# Mutating a minibinder against a Halobacteriales thioesterase-like protein

The target was a fluoroacetyl-CoA-specific thioesterase-like domain-containing protein from Halobacteriales, possibly just one domain of it. Its site consisted of a β-strand available for backbone pairing, together with neighbouring loops and helices.

Target sequence: MTDDSDDTDDPLAGVEPGFEYESTREVGEIEPQTVADGVEVAATPEIIGAMEQTVYDGVVPNLPAGHRIVGVRVECDHRAPTPAGEEIRVRIEVEEVDAERGQITSSATVEDEDGVAATGRMRHAVVNREAFAERVRERVDGEFENANAE

Starting minibinder, 82 residues: SLPFPFFSYPAPYPVSVIFENNPDFDDFIYYLKIEFEDEDGDTVTIEIEFNPDGTIVKEDVDGDDPDIDVDDFVFSFFPLFV

Folding the sequences together gives this model.
Amino acid sequence: MTDDSDDTDDPLAGVEPGFEYESTREVGEIEPQTVADGVEVAATPEIIGAMEQTVYDGVVPNLPAGHRIVGVRVECDHRAPTPAGEEIRVRIEVEEVDAERGQITSSATVEDEDGVAATGRMRHAVVNREAFAERVRERVDGEFENANAE
Amino acid sequence: SLPFPFFSYPAPYPVSVIFENNPDFDDFIYYLKIEFEDEDGDTVTIEIEFNPDGTIVKEDVDGDDPDIDVDDFVFSFFPLFV
Repeated sequence: MTDDSDDTDDPLAGVEPGFEYESTREVGEIEPQTVADGVEVAATPEIIGAMEQTVYDGVVPNLPAGHRIVGVRVECDHRAPTPAGEEIRVRIEVEEVDAERGQITSSATVEDEDGVAATGRMRHAVVNREAFAERVRERVDGEFENANAE
Repeated sequence: SLPFPFFSYPAPYPVSVIFENNPDFDDFIYYLKIEFEDEDGDTVTIEIEFNPDGTIVKEDVDGDDPDIDVDDFVFSFFPLFV
């Protein structure tokens, strides 16, 4: 039983607080930062991207077909450098689901072999992929003045 | 001449970053705030508002003179939202 009733218009029904997901990846593939002569480390944007991708990879399979998430807010404390070529482990947890706003809040921890390299907190909105793409195209075309009242 | 490393100062960790688009999706103005300490231990804060196409709307720097190419910096975050 799914989803054409009032109580099934919730695209986040398949996402529960406490949901965890983990990924690993080698870092330093995006423009590494040189911090000393001959030493390169993963840049902060790569660390943030790893957290975002991990939320996406964990959450999107639990959404209705044709839905995705887009980032609303990311907070990151990048605490320690990770040398390029090393592996990080990214673990996220969905902490809150706001069905009325269609948003989730997730935390993240990024570890390397020396311990915690970064922590984060993220908020994402669920969107229908086709409707979102159309809204973006209309804005890019510039023919629709911003008159959307909510 | 970049891709600019997200953080080009020899400043130590931690680096704190807040990235946010309009939470109500009305405006699609993005906000980016970065805080770090420079070599003298003074806090540097950079705040940027930019459009979805990456053009800078507003830029505010508080602290000693960071040498950041803000256009490349904004570009690093743009794919997260479009």

The binder's first strand, Val15 to Asn21, ran antiparallel to target Val72 to His78, with aromatic side chains making contacts beyond both ends. All structures and binding outcomes here were computational estimates, and none was measured. Each trial mutated the current lead, the best binder so far, and was compared with it.

## Trial 1: p.Val17Leu + p.Glu20Asp

Binder Val17 paired with the backbone of target Cys76 and rested on Ile48, while binder Glu20 formed salt bridges with target Arg73 and Arg123. The variant scored below the starting design. It could not be placed reliably on the target, so contacts offered no explanation.

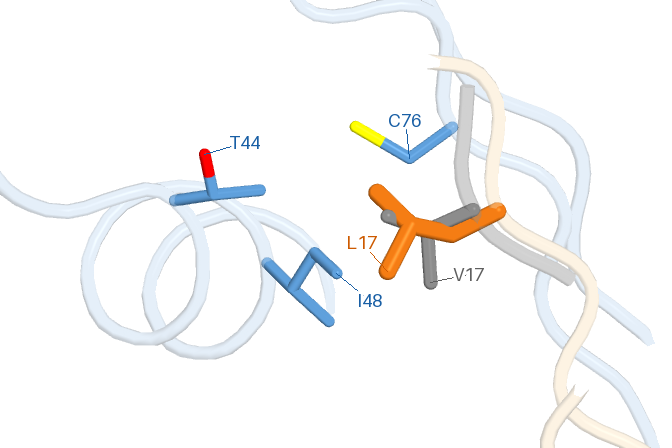
The p.Val17Leu mutation, with the old side chain gray, the new one orange, and target Thr44, Ile48 and Cys76 blue. Throughout, dashed lines are the polar contacts of just the one model drawn; the text goes by what most predictions agree on, which may be fewer bonds.

## Trial 2: p.Asn21Ile

Binder Asn21 lay against target Val72 and hydrogen-bonded to it through the backbone. The mutant was predicted to bind more tightly and became the current lead. Ile21 kept only the backbone bond, and the pose shifted, bringing binder Pro10 onto target Val35. Isoleucine's preference for strands may have steadied the pairing.

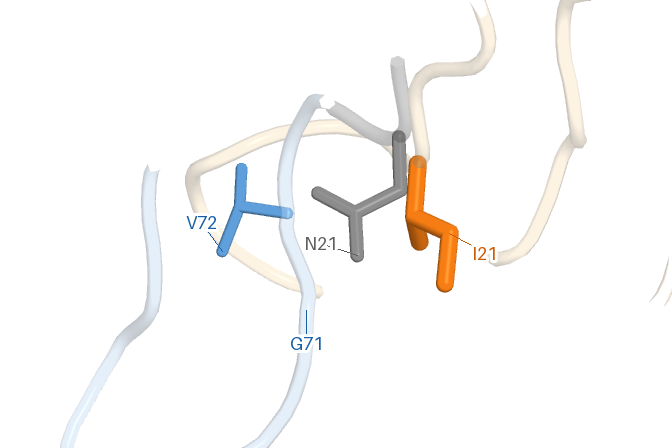
The p.Asn21Ile mutation beside target Gly71 and Val72.

## Trial 3: p.Tyr9Arg + p.Asp26Phe

Binder Tyr9 touched target Gln33, and binder Asp26 made a backbone hydrogen bond to target Arg139. Together the mutations were expected to hurt, and neither was kept. In a shifted pose, Arg9 found no lasting partner, while Phe26 settled among target Val70, Val72, Ala125, Val127, Phe132 and Arg135. That packing apparently failed to offset the losses, including binder Tyr13's contact with target Arg79.

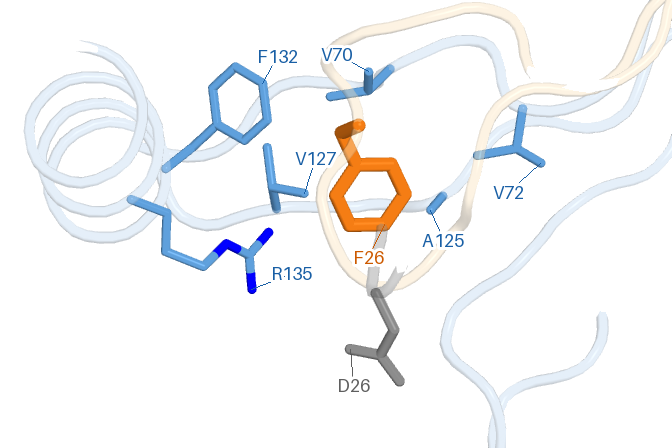
The p.Asp26Phe mutation among target Val70, Val72, Ala125 and Phe132, with the old binder laid onto the new pose.

## Trial 4: p.Tyr9Phe + p.Ile18Lys

Binder Tyr9 leaned on target Gln33, whereas binder Ile18 only grazed target Arg73, Val74 and Glu75. This pair scored far below the current lead, and no dependable pose emerged. Lysine might have been repelled by target Arg73, but the lost tyrosine hydroxyl could also have mattered.

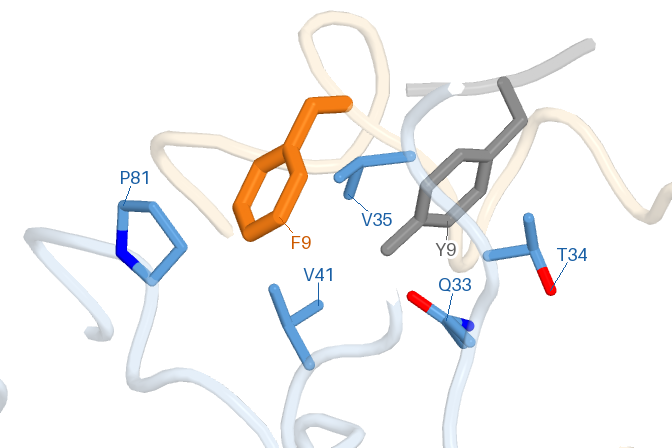
The p.Tyr9Phe mutation near target Gln33, Val35 and Val41, with the variant laid onto the earlier pose.

## Trial 5: p.Glu20Met + p.Phe25Ala

Binder Glu20 bridged to target Arg73 and Arg123, and binder Phe25 met target Phe132. Binding was predicted to be weaker, so the current lead stood. Met20 still lay along target Arg73 but could form no salt bridge, Ala25 made no persistent contact, and the pose moved. Losing either the charge or the ring could account for the result.

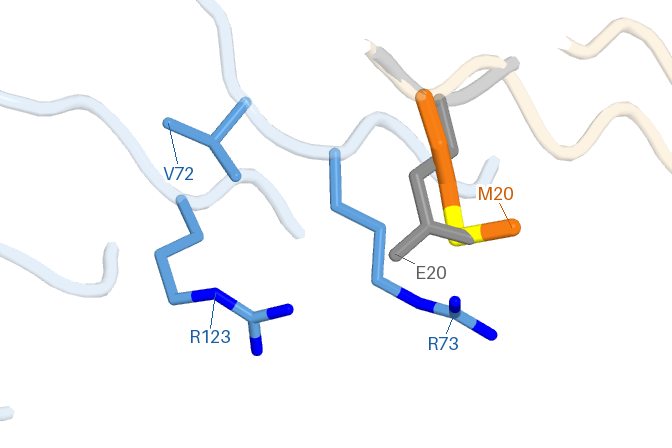
The p.Glu20Met mutation with target Val72, Arg73 and Arg123.

## Trial 6: p.Phe19Leu + p.Phe78Lys

Binder Phe19 paired with target Val74 and packed against it, while Phe78, in the binder's helix, had no stable target contact. The variant scored far above the current lead, and both mutations were carried forward.

Leu19 preserved both interactions, and Lys78 stayed off the interface. The binder resettled, with its Ile21 on target Val72, its Phe77 on target Thr44 and its Leu80 on target Pro45. A smaller residue at 19 may have allowed better seating, or lysine may have suited the helix surface; the trial did not separate the two.

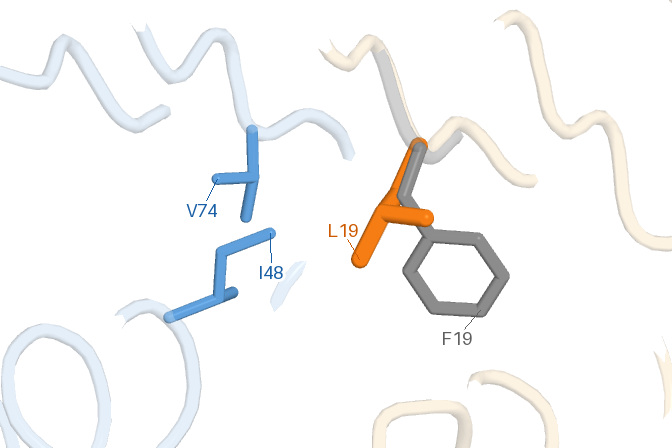
The p.Phe19Leu mutation next to target Ile48 and Val74.

## Trial 7: p.Tyr13Trp + p.Val15Pro

Binder Tyr13 covered target His78, Arg79, Ala80 and Pro81, and binder Val15 paired with the backbone of that histidine. The double mutant was predicted to bind much more weakly and was discarded. Trp13 touched target Val41, His78 and Pro81, while Pro15 lost the backbone bond. Proline lacks an amide hydrogen, so frayed pairing was a plausible contributor, though tryptophan could have been costly too.

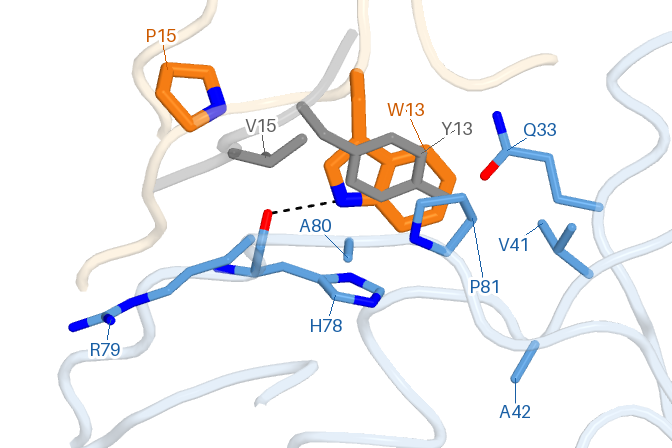
The p.Tyr13Trp + p.Val15Pro mutations near target Val41 and His78 to Pro81.

## Trial 8: p.Ile21Lys + p.Ser76Leu

Binder Ile21 now both paired with and packed against target Val72; binder Ser76 merely brushed target Pro45. The combination scored below the current lead. Leu76 remained peripheral, and Lys21 retained only the backbone bond. Binder Phe25 also left target Val72 and Phe132, suggesting that a hydrophobic cluster had loosened.

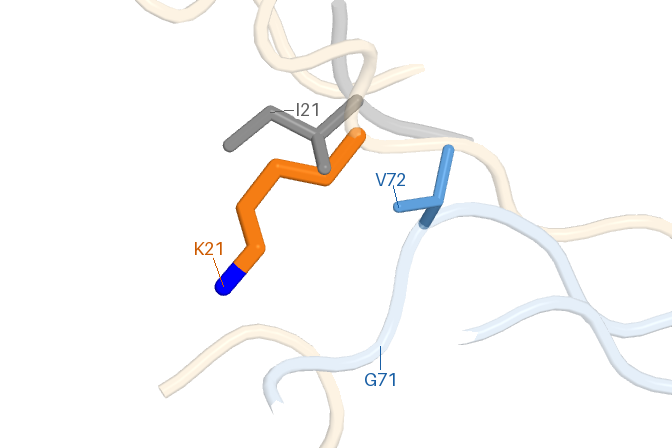
The p.Ile21Lys mutation beside target Gly71 and Val72.

## Trial 9: p.Val15Ile + p.Leu19Glu

Binder Val15 and Leu19 paired with target His78 and Val74 respectively, the leucine also resting against its partner. These mutations were expected to hurt badly and were dropped. Both backbone bonds survived, but the pose shifted and Glu19 lay against target Ile48. A carboxylate in such nonpolar surroundings was the likelier culprit, although it was not tested alone.

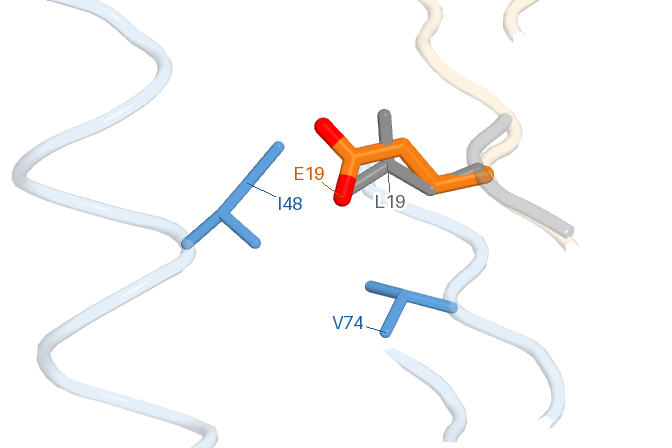
The p.Leu19Glu mutation with target Ile48 and Val74.

## Trial 10: p.Tyr9Leu + p.Phe77Ile

Binder Tyr9 no longer had a consistent partner, while binder Phe77 spanned target Thr44 and Pro45. The variant scored far below the current lead. Leu9 only skimmed target Gln33 and Thr44, and Ile77 reached target Pro45 alone. Binder Ile21 and Phe25 also lost their packing against target Val72, so the ring at 77 may have helped orient the whole binder.

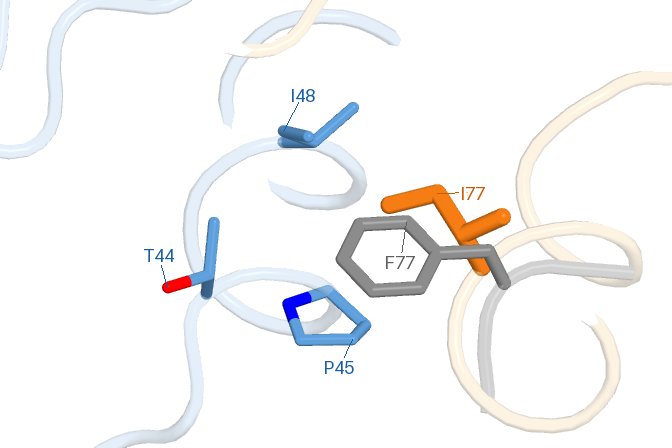
The p.Phe77Ile mutation near target Thr44, Pro45 and Ile48.

## Trial 11: p.Pro12Glu + p.Tyr13Trp

Binder Pro12 made no sustained contact, and its neighbour Tyr13 lay across target His78 to Pro81. Much weaker binding was predicted, leaving the current lead in place. Glu12 stayed unengaged, while Trp13 kept the tyrosine's contacts and added target Val35, Val41 and a hydrogen bond to His78. At the strand's other end, however, binder Ile21 and Phe25 stopped packing against target Val72. The bulkier ring or a more flexible loop might have disturbed the fit.

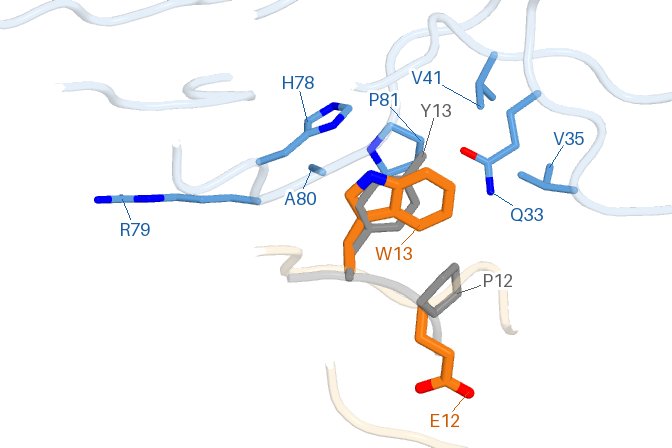
The p.Pro12Glu + p.Tyr13Trp mutations with target Val35, Val41 and His78 to Pro81.

## Trial 12: p.Tyr13Lys + p.Asp26Pro

This trial replaced binder Tyr13, on target His78 to Pro81, and binder Asp26, whose backbone bonded to target Arg139. It scored far below the current lead. Lys13 scarcely reached target His78, and Pro26 traded the hydrogen bond for contact with target Phe132. The pose shifted, probably because the anchors beyond both ends of the strand had been disrupted.

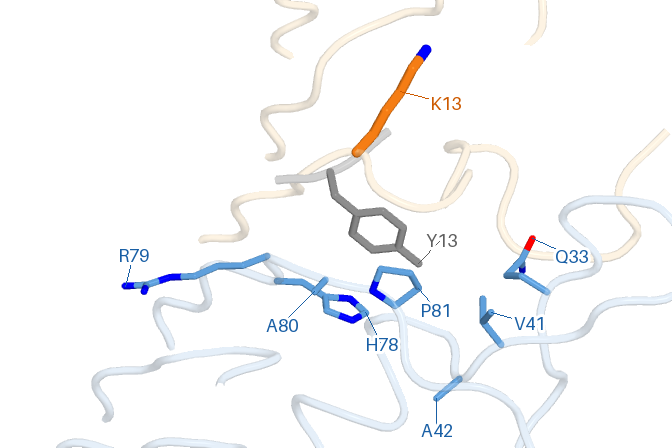
The p.Tyr13Lys mutation near target Val41 and His78 to Pro81.

## Trial 13: p.Ser16Asn + p.Leu19Phe

Binder Ser16 lightly touched target Cys76, and binder Leu19 sat against target Val74. The pair was expected to hurt considerably and was not retained. Asn16 gained hydrogen bonds to target Glu75 and the Cys76 backbone, and Phe19 kept the leucine's contacts. Yet the binder moved, pulling its Phe25 off target Val70 and Ala125. This supported a preference for leucine at 19 without proving it, since a second mutation was again present.

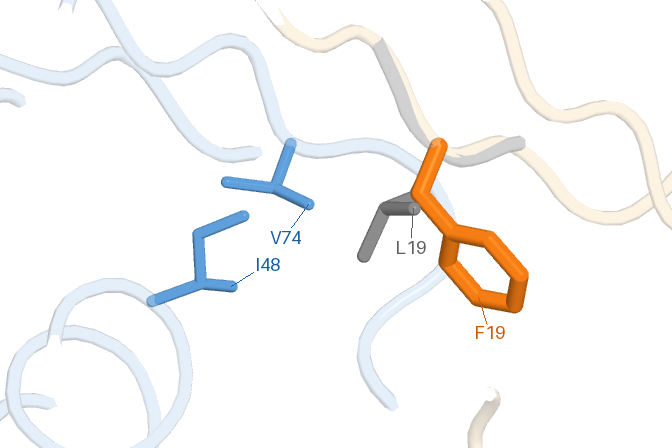
The p.Leu19Phe mutation beside target Ile48 and Val74.

## Trial 14: p.Tyr13Trp

Binder Tyr13, lying over target His78 to Pro81, was now mutated alone. The variant was predicted to bind far more weakly than the current lead. Trp13 held those contacts and added target Val35 and Val41, while binder Phe25 lost its backbone hydrogen bond to target Arg135. The contacts hardly explained so large a drop, but tryptophan by itself could have accounted for much of the loss in trials 7 and 11.

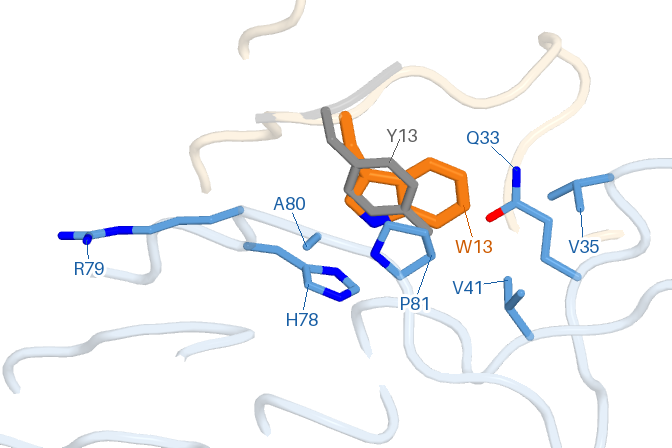
The p.Tyr13Trp mutation among target Val35, Val41 and His78 to Pro81.

## Trial 15: p.Lys58Asp

Lys58, on the binder's fourth strand, had no regular contact with the target. Reversing its charge gave a design that scored far below the current lead. Asp58 was equally unengaged, and binder Phe7 gained contact with target Pro45, neither of which explained the outcome. An effect on the binder's fold or overall charge was possible.

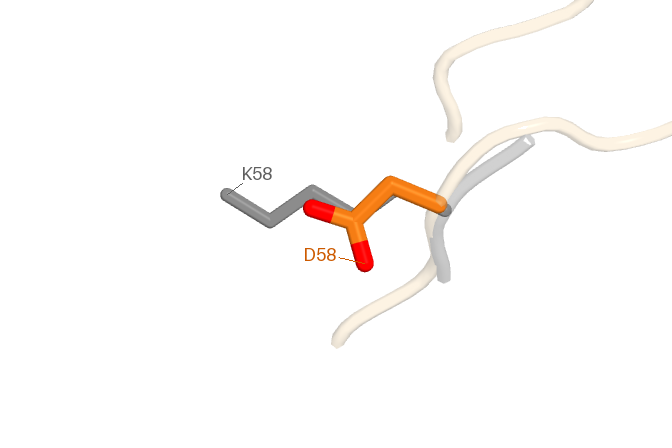
The p.Lys58Asp mutation, with no target residue near enough to draw.

## Trial 16: p.Ile21Lys

Binder Ile21, paired with and nestled against target Val72, was changed on its own. The mutation was expected to hurt and was set aside. Lys21 kept the backbone bond but leaned on target Gly71 instead, and binder Phe25 came away from target Val70, Val72 and Ala125. As trial 8 had suggested, isoleucine probably supported this hydrophobic cluster.

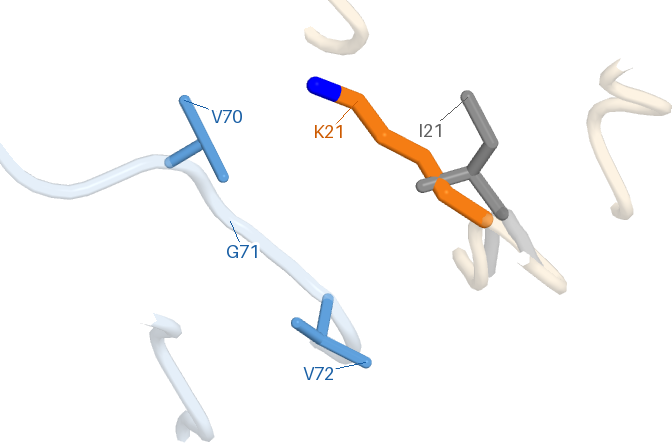
The p.Ile21Lys mutation with target Val70, Gly71 and Val72.

## The final design: p.Asn21Ile + p.Phe19Leu + p.Phe78Lys

The best design came from trial 6. It scored far above the start, and its interface was predicted with confidence.

Final sequence: SLPFPFFSYPAPYPVSVILEINPDFDDFIYYLKIEFEDEDGDTVTIEIEFNPDGTIVKEDVDGDDPDIDVDDFVFSFKPLFV

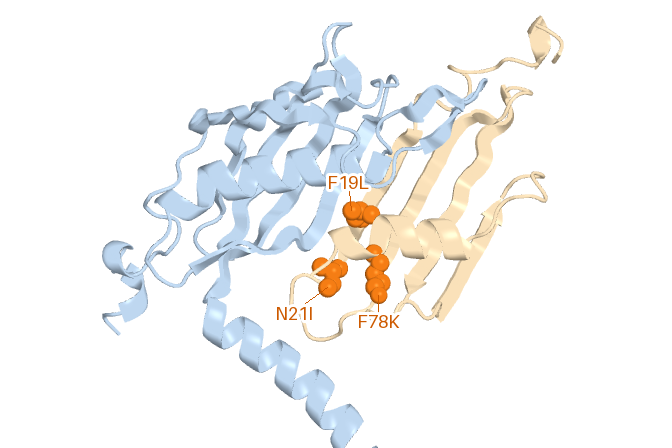
The final complex, target pale blue and binder pale orange, with side chains that differ from the start as orange spheres.

## What this target wanted from a binder

The predictions favored a strand that paired binder positions 15, 17, 19 and 21 with the backbones of target His78, Cys76, Val74 and Val72. Aliphatic side chains suited this row: valine at 15 and 17, leucine at 19 and isoleucine at 21. On the strand's opposite face, an acidic residue at 20 complemented target Arg73.

Aromatic anchors flanked the strand in the favored design. Binder Tyr13 covered target His78 to Pro81, and binder Phe25 filled the patch formed by target Val70, Val72, Ala125 and Phe132. Binder Phe28 lay on the target helix bearing Phe132 and Val136, whose Arg135 and Arg139 bonded to the backbone of binder residues 24 to 26. Binder Phe77 and Leu80 added nonpolar packing around target Pro45.

Single mutations argued against tryptophan at binder position 13, lysine at 21 and aspartate at 58. Paired mutations argued, less directly, against lysine at 13, proline at 15 or 26, glutamate or phenylalanine at 19, and removing the rings at 25 or 77. Extra local contacts were a poor guide, and the predictions generally favored keeping both ends of the strand seated at once.